# Mutating a minibinder against a YbjN domain-containing protein

The target was a YbjN domain-containing protein from Gleimia hominis.

Target sequence: MSDLTVTFDRVKAAAQRLKWDFDVAEGEETLIAGFEDAFVTVPFQPEVLTCVTFDPNTAVPMDQFDAVAAWANQWNTTCLYGNAYAKVNEHAGNVALVTSAGVPIHEGATDAQLDSWLLTIVGACVHACAEFRAHRQAE

Starting binder sequence: MSDDEKLKALADYAKDVGAKRDVKLFLWFAKKTFGGGELTERRREILEEVKREFPEFAEEVEEVMRAIQ

A model of the two together, with the target as the first chain:
Amino acid sequence: MSDLTVTFDRVKAAAQRLKWDFDVAEGEETLIAGFEDAFVTVPFQPEVLTCVTFDPNTAVPMDQFDAVAAWANQWNTTCLYGNAYAKVNEHAGNVALVTSAGVPIHEGATDAQLDSWLLTIVGACVHACAEFRAHRQAE
Amino acid sequence: MSDDEKLKALADYAKDVGAKRDVKLFLWFAKKTFGGGELTERRREILEEVKREFPEFAEEVEEVMRAIQ
């Protein structure tokens, strides 16, 4: 029987099959990449594979925190995967949208499942950032 | 947003979050975007700022500065 345990090596192999332009933070077992205007980290843990984004083009002045939070709350009521939230960036002096998604992996995965899950959690996070940026441009 | 503005944004993000993976993200972007190019005064200042804030990454920052030239 094949070993379906998800390892970081298998996560790297999935990103390679998807033809991503990515690198590895080896000491942190994390994929790092850019998609459109969003920066992505994908930390691996035995229990869960997670995507977190940072998109500096979502940043707004501090006085718009409530608007970002309201948008994120509305987004969260309709999305199937992941969540969005407003983050105060003290050093930058702004508020930006952060998105994250995860999938439990402790029961293992086939290569096809892993490819699909990785694409899904990253795609959901990047899509949310893109939708927020489009919303801002329409205002 | 310009690549220089993105570099600053990623440096500030690493400082705001404080996670090692976000410092690695910053360094990855710097090398990928500016490698083989020019180490301008602004780029040097931003990289030095990250080096000061995260001294455990000092050698990696120096490697990136050398890669940028």

All structures and binding effects described here were computed with a model, not measured.

## 1. L25V and F29M

The first candidate combined L25V and F29M in the binder's second helix and scored far below the starting design. Both original side chains had rested against F39 on a target strand, and without them the model could not place the binder reliably. A shorter side chain and the loss of an aromatic ring may have weakened this hydrophobic patch, though their effects could not be separated. The starting sequence remained the working design.

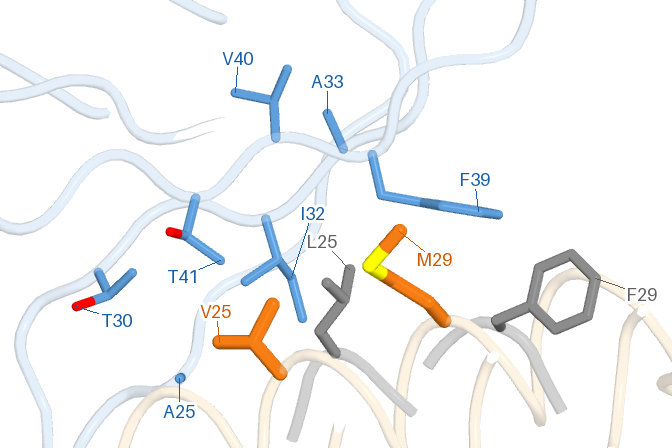
L25V and F29M near target I32, F39 and T41, with the candidate overlaid on the earlier pose (old side chains gray, new ones orange, target residues blue). The close-ups each come from a single predicted structure, whose polar contacts are dashed; the discussion ignores those that don't recur across predictions.

## 2. K32E

K32E, also in helix 2, was predicted to be deleterious. The lysine had formed a salt bridge with target D21, whereas the glutamate put a negative charge near target D23. Trading attraction for repulsion at this acidic patch probably explained the decline, and the mutation was discarded.

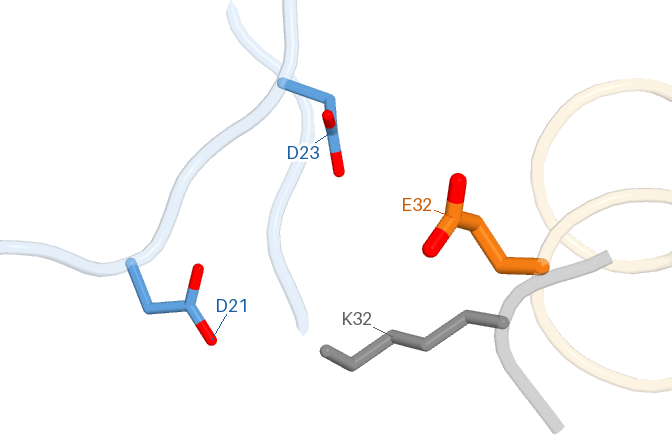
K32E beside target D21 and D23.

## 3. L25F

With L25F alone, computed binding went down sharply. Leucine had packed against target F39, but the phenylalanine candidate gave no dependable binding geometry. The site may have lacked room for a rigid ring, so hydrophobicity alone did not appear sufficient. Leucine was kept.

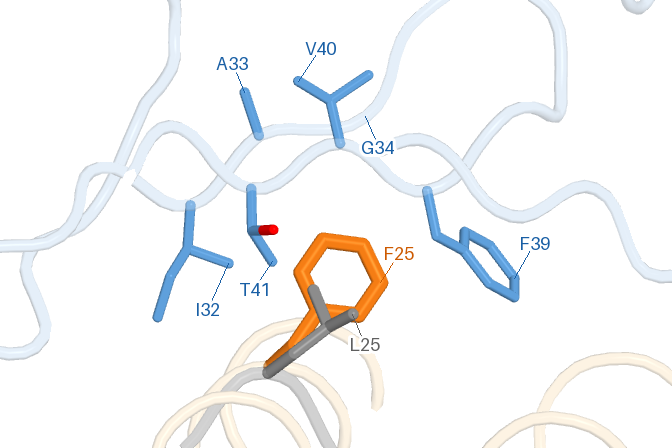
L25F among target I32, F39 and T41.

## 4. V17F

V17F, in helix 1, was inferior to the working design by the score. Valine had only grazed target K87, while phenylalanine lay against both K87 and V98, and binder K6 gained a salt bridge to target D37. These added contacts did not account for the decline, and the mutation was not retained.

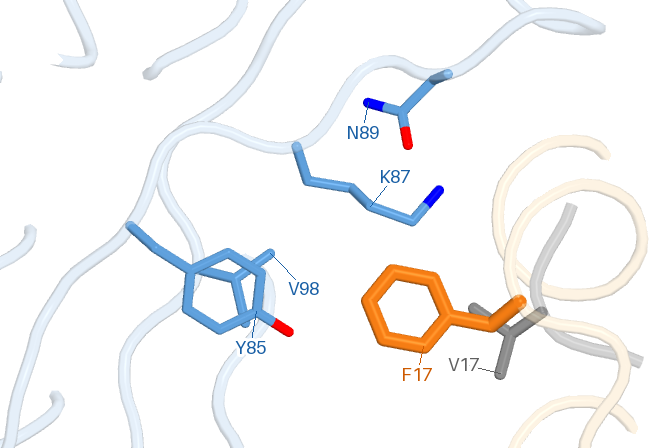
V17F near target K87 and V98.

## 5. K15I and L25I

Together, K15I and L25I were predicted to be neutral. Binder I15 touched target H91 as lysine had, and I25 reached target I32 and T41 in addition to F39. Nearby, the hydrogen bond from binder D16 to the H91 side chain gave way to bonds from binder D12 and E49. Position 25 thus seemed to accept another aliphatic residue of leucine's size, but the working design stayed unchanged.

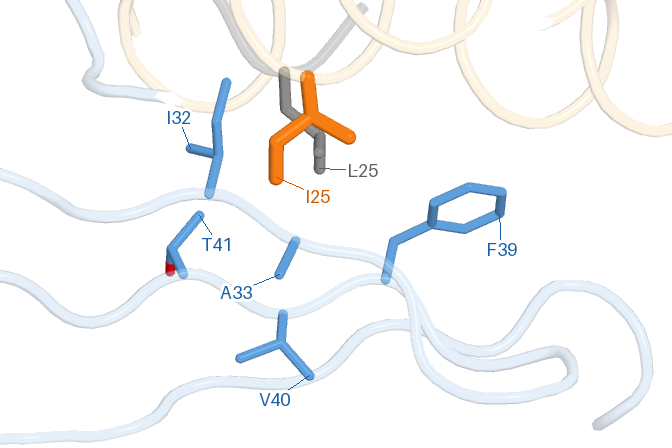
L25I with target I32, F39 and T41.

## 6. L10I and W28H

The candidate carrying L10I and W28H scored well below the working design. In helix 1, isoleucine kept leucine's contact with target F39 but lost F54. In helix 2, histidine still touched target D23 and I32 and hydrogen-bonded to D23, but lacked tryptophan's contact with A33. The new bond apparently could not offset poorer nonpolar coverage at one or both sites, and the pair was rejected.

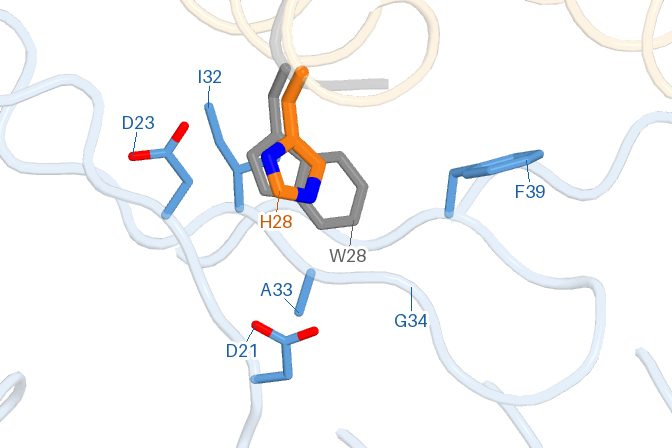
W28H beside target D23, I32 and A33.

## 7. L10K and K20R

L10K with K20R was predicted to be very harmful, and neither was kept. Binder L10 had contacted target F39 and F54, and K20 had lain against target E28; the candidate's placement was too uncertain to assign new contacts. A charge introduced against two phenylalanines was a likelier cause than the conservative change to arginine, although neither was tested alone.

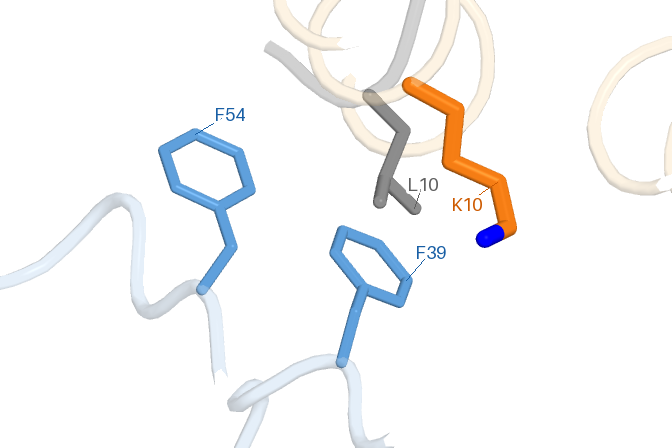
L10K near target F39 and F54.

## 8. A9R

Computed binding fell steeply with A9R in helix 1. Alanine had fitted against target F54 and P56. Arginine still touched P56 and donated a hydrogen bond to its backbone, but no longer met F54. A small side chain probably let the helix sit close to the aromatic ring, an advantage that the polar bond did not replace. Alanine stayed.

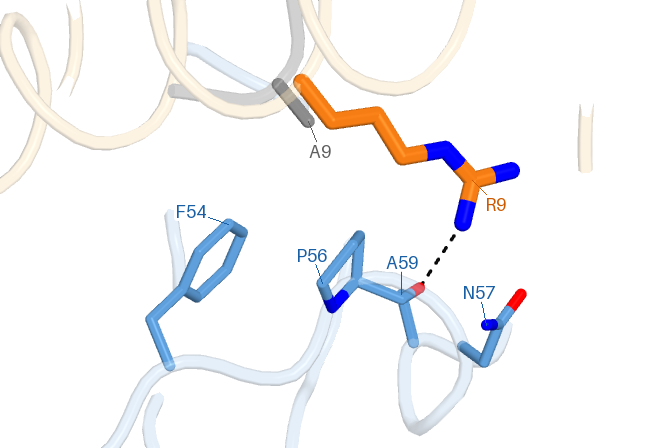
A9R next to target F54 and P56.

## 9. D12E

The helix 1 mutation D12E was predicted to be harmless, though it offered no gain. Glutamate met the same target loop residues as aspartate, H91 and A92. The position seemed to tolerate an extra methylene with the charge preserved, and the working design retained aspartate.

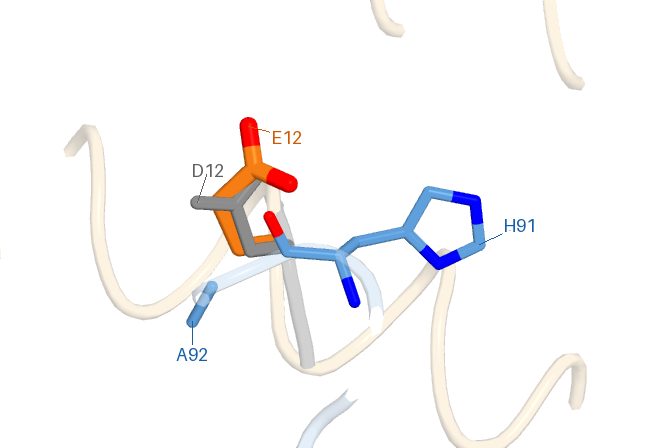
D12E against target H91 and A92.

## 10. D16M and K32V

Pairing D16M with K32V gave a candidate that was far inferior by the score. Binder D16 had packed along the target from N89 to H91, hydrogen-bonding to the backbone of E90 and H91 and to the H91 side chain. Binder K32 had paired with target D21. Nonpolar replacements could not reproduce these polar interactions, which may explain why no credible pose emerged. Both were dropped.

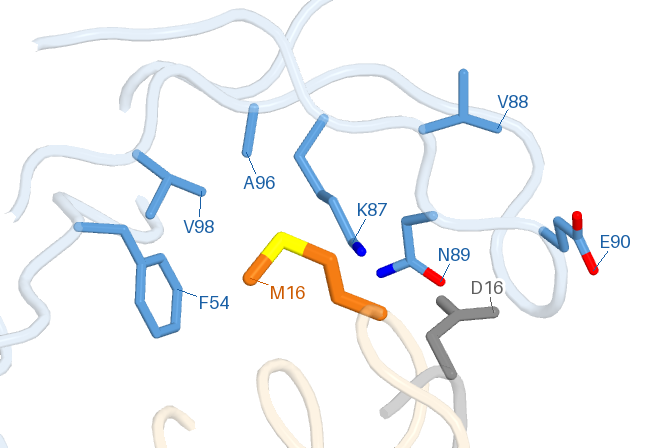
D16M near target K87, N89 and E90.

## 11. L10F and W28R

L10F and W28R were jointly predicted to be strongly deleterious, and the model settled on no trustworthy arrangement. Phenylalanine may have crowded target F39 and F54, where leucine had fitted. Arginine might have complemented target D23, but was a poor substitute for tryptophan's broad face over I32 and A33. Either mutation could have been responsible, and neither went forward.

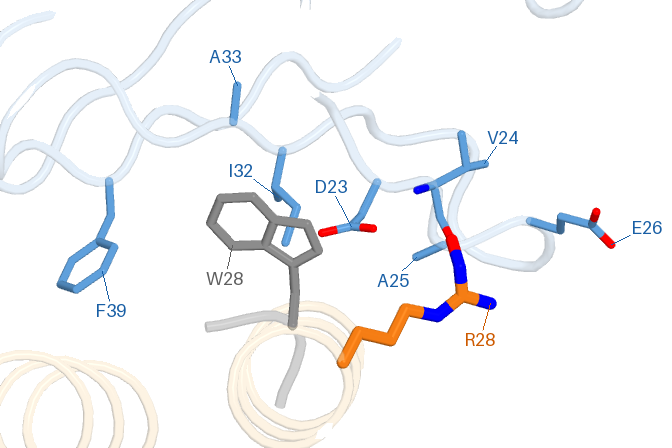
W28R near target D23, I32 and A33.

## 12. K15M and R21K

Computed binding went up with K15M and R21K. Methionine preserved the contact with target H91. In helix 2, arginine had touched target E28, T30 and T41; lysine gave up E28, kept the threonines and hydrogen-bonded to T41. Binder L25 also gained target I32, and W28 gained F39. The slimmer lysine may have let the helix settle more snugly, but the benefit could be assigned only to the pair. This candidate became the working design.

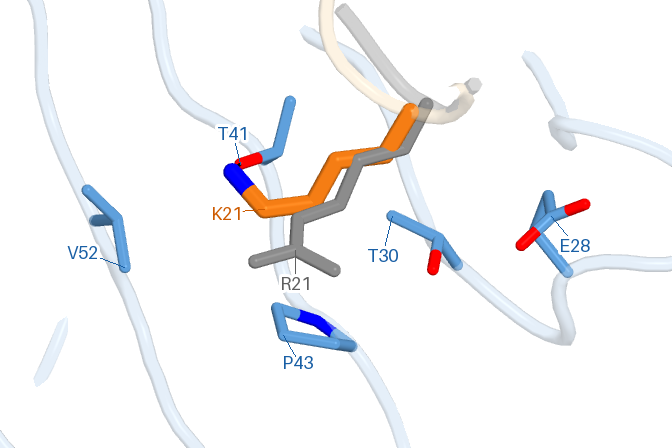
R21K with target E28, T30 and T41.

## 13. Y13F and E60R

Adding Y13F and E60R produced a candidate that scored far below the new working design. In helix 1, phenylalanine touched target F54 and K87 just as tyrosine had. In helix 4, position 60 went from having no consistent partner to forming a salt bridge with target E26, while binder K20 lost target E28. The contacts did not explain so large a drop. The tyrosine hydroxyl or the charge reversal may have mattered, and both mutations were set aside.

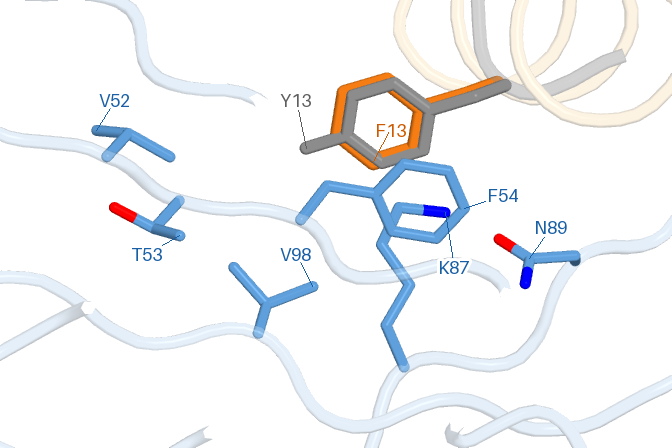
Y13F near target F54 and K87.

## 14. Y13F and D16M

Y13F combined with D16M was predicted to be severely harmful. The binder shifted, with F13 keeping target F54 but exchanging K87 for V52. Methionine lost aspartate's hydrogen bonds to the backbone of target E90 and H91 and instead touched F54, K87, N89 and A96. Binder A9 also left target P56, and L10 left F54. Those hydrogen bonds may have held helix 1 in register, although Y13F could have contributed to the decline. The working design stood.

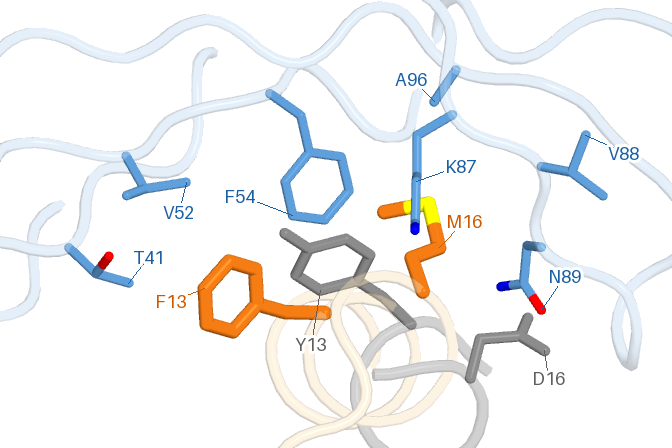
D16M and Y13F among target V52, F54, K87 and N89.

## 15. M1L and L10T

With M1L and L10T, computed binding went down. At the binder's N-terminus, leucine kept methionine's contact with target P56 and used its own backbone to hydrogen-bond to N57. Threonine at position 10 touched target F39 but not F54, as isoleucine had done earlier. That missing contact was a plausible cause, though not an isolated one, and the candidate was discarded.

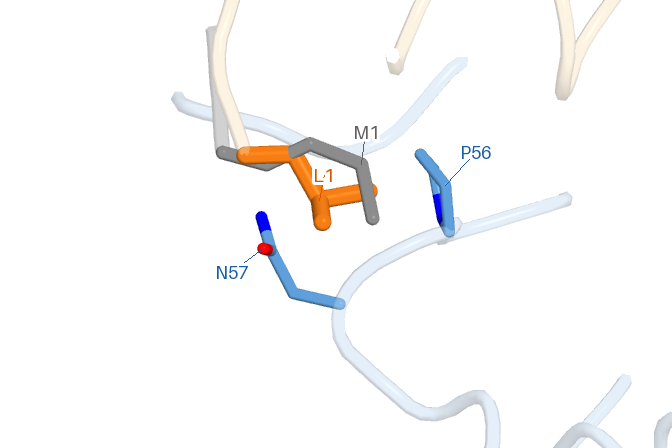
M1L beside target P56 and N57.

## 16. K24Y

K24Y, in helix 2, was predicted to be beneficial. Lysine had touched only target A25, whereas tyrosine lay against both A25 and E28. Its flat ring probably covered this surface better than a flexible chain, despite removing a positive charge near a glutamate. The mutation joined K15M and R21K in the working design.

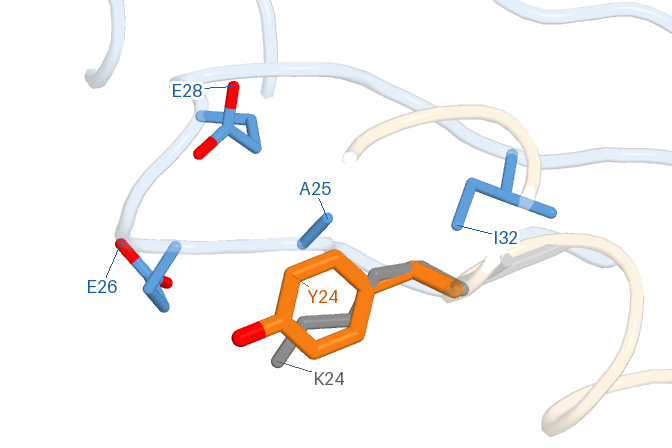
K24Y against target A25 and E28.

## 17. K20H and R42E

K20H with R42E scored about level with the working design. Histidine maintained lysine's contact with target E28, and position 42 in helix 3 had no persistent target contact before or after. Neither original positive charge appeared essential, but the pair brought no advantage and was not adopted.

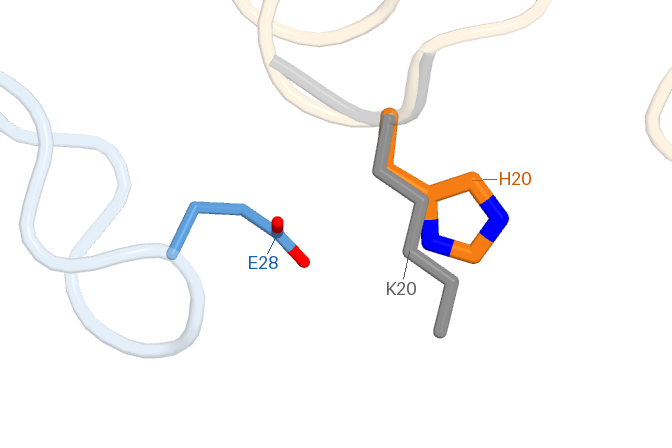
K20H beside target E28.

## The final design and the target's preferences

The best design carried K15M, R21K and K24Y. It was far superior to the start by the score, and its interface was predicted with confidence.

Final binder sequence: MSDDEKLKALADYAMDVGAKKDVYLFLWFAKKTFGGGELTERRREILEEVKREFPEFAEEVEEVMRAIQ

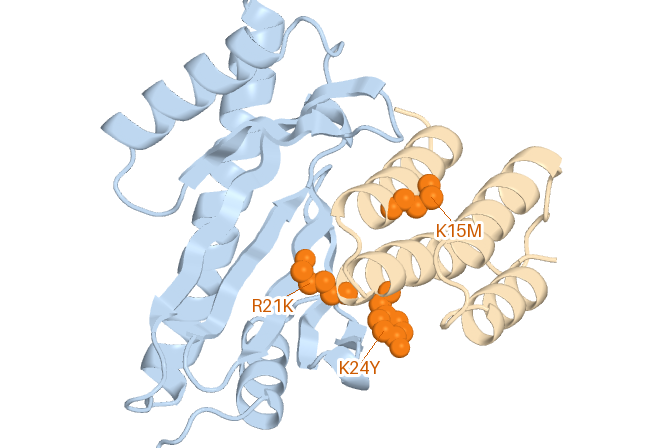
The final complex, with the target pale blue, the binder pale orange and the side chains at K15M, R21K and K24Y as orange spheres.

The predictions favored a closely fitted hydrophobic center over target I32, F39 and F54. On the binder, this meant a small residue at position 9, leucine at 10, and leucine or isoleucine at 25. Aromatic Y13, W28 and F29 also appeared worth keeping, although they, like L10, were changed only in pairs.

Around that center, the predictions favored binder D16 for hydrogen bonds to the target backbone at E90 and H91, a positive residue at 32 opposite target D21, and tyrosine at 24 over target A25 and E28. They also favored binder K21, bonded to target T41, together with M15 against H91. Binder positions 12, 20 and 42 tolerated the replacements tried.

The computed results argued against arginine at binder position 9, phenylalanine at 17 or 25, negative charge at 32 and, less directly, methionine at 16. New hydrogen bonds and salt bridges were no guarantee of stronger predicted binding, especially when packing against target F54 was lost.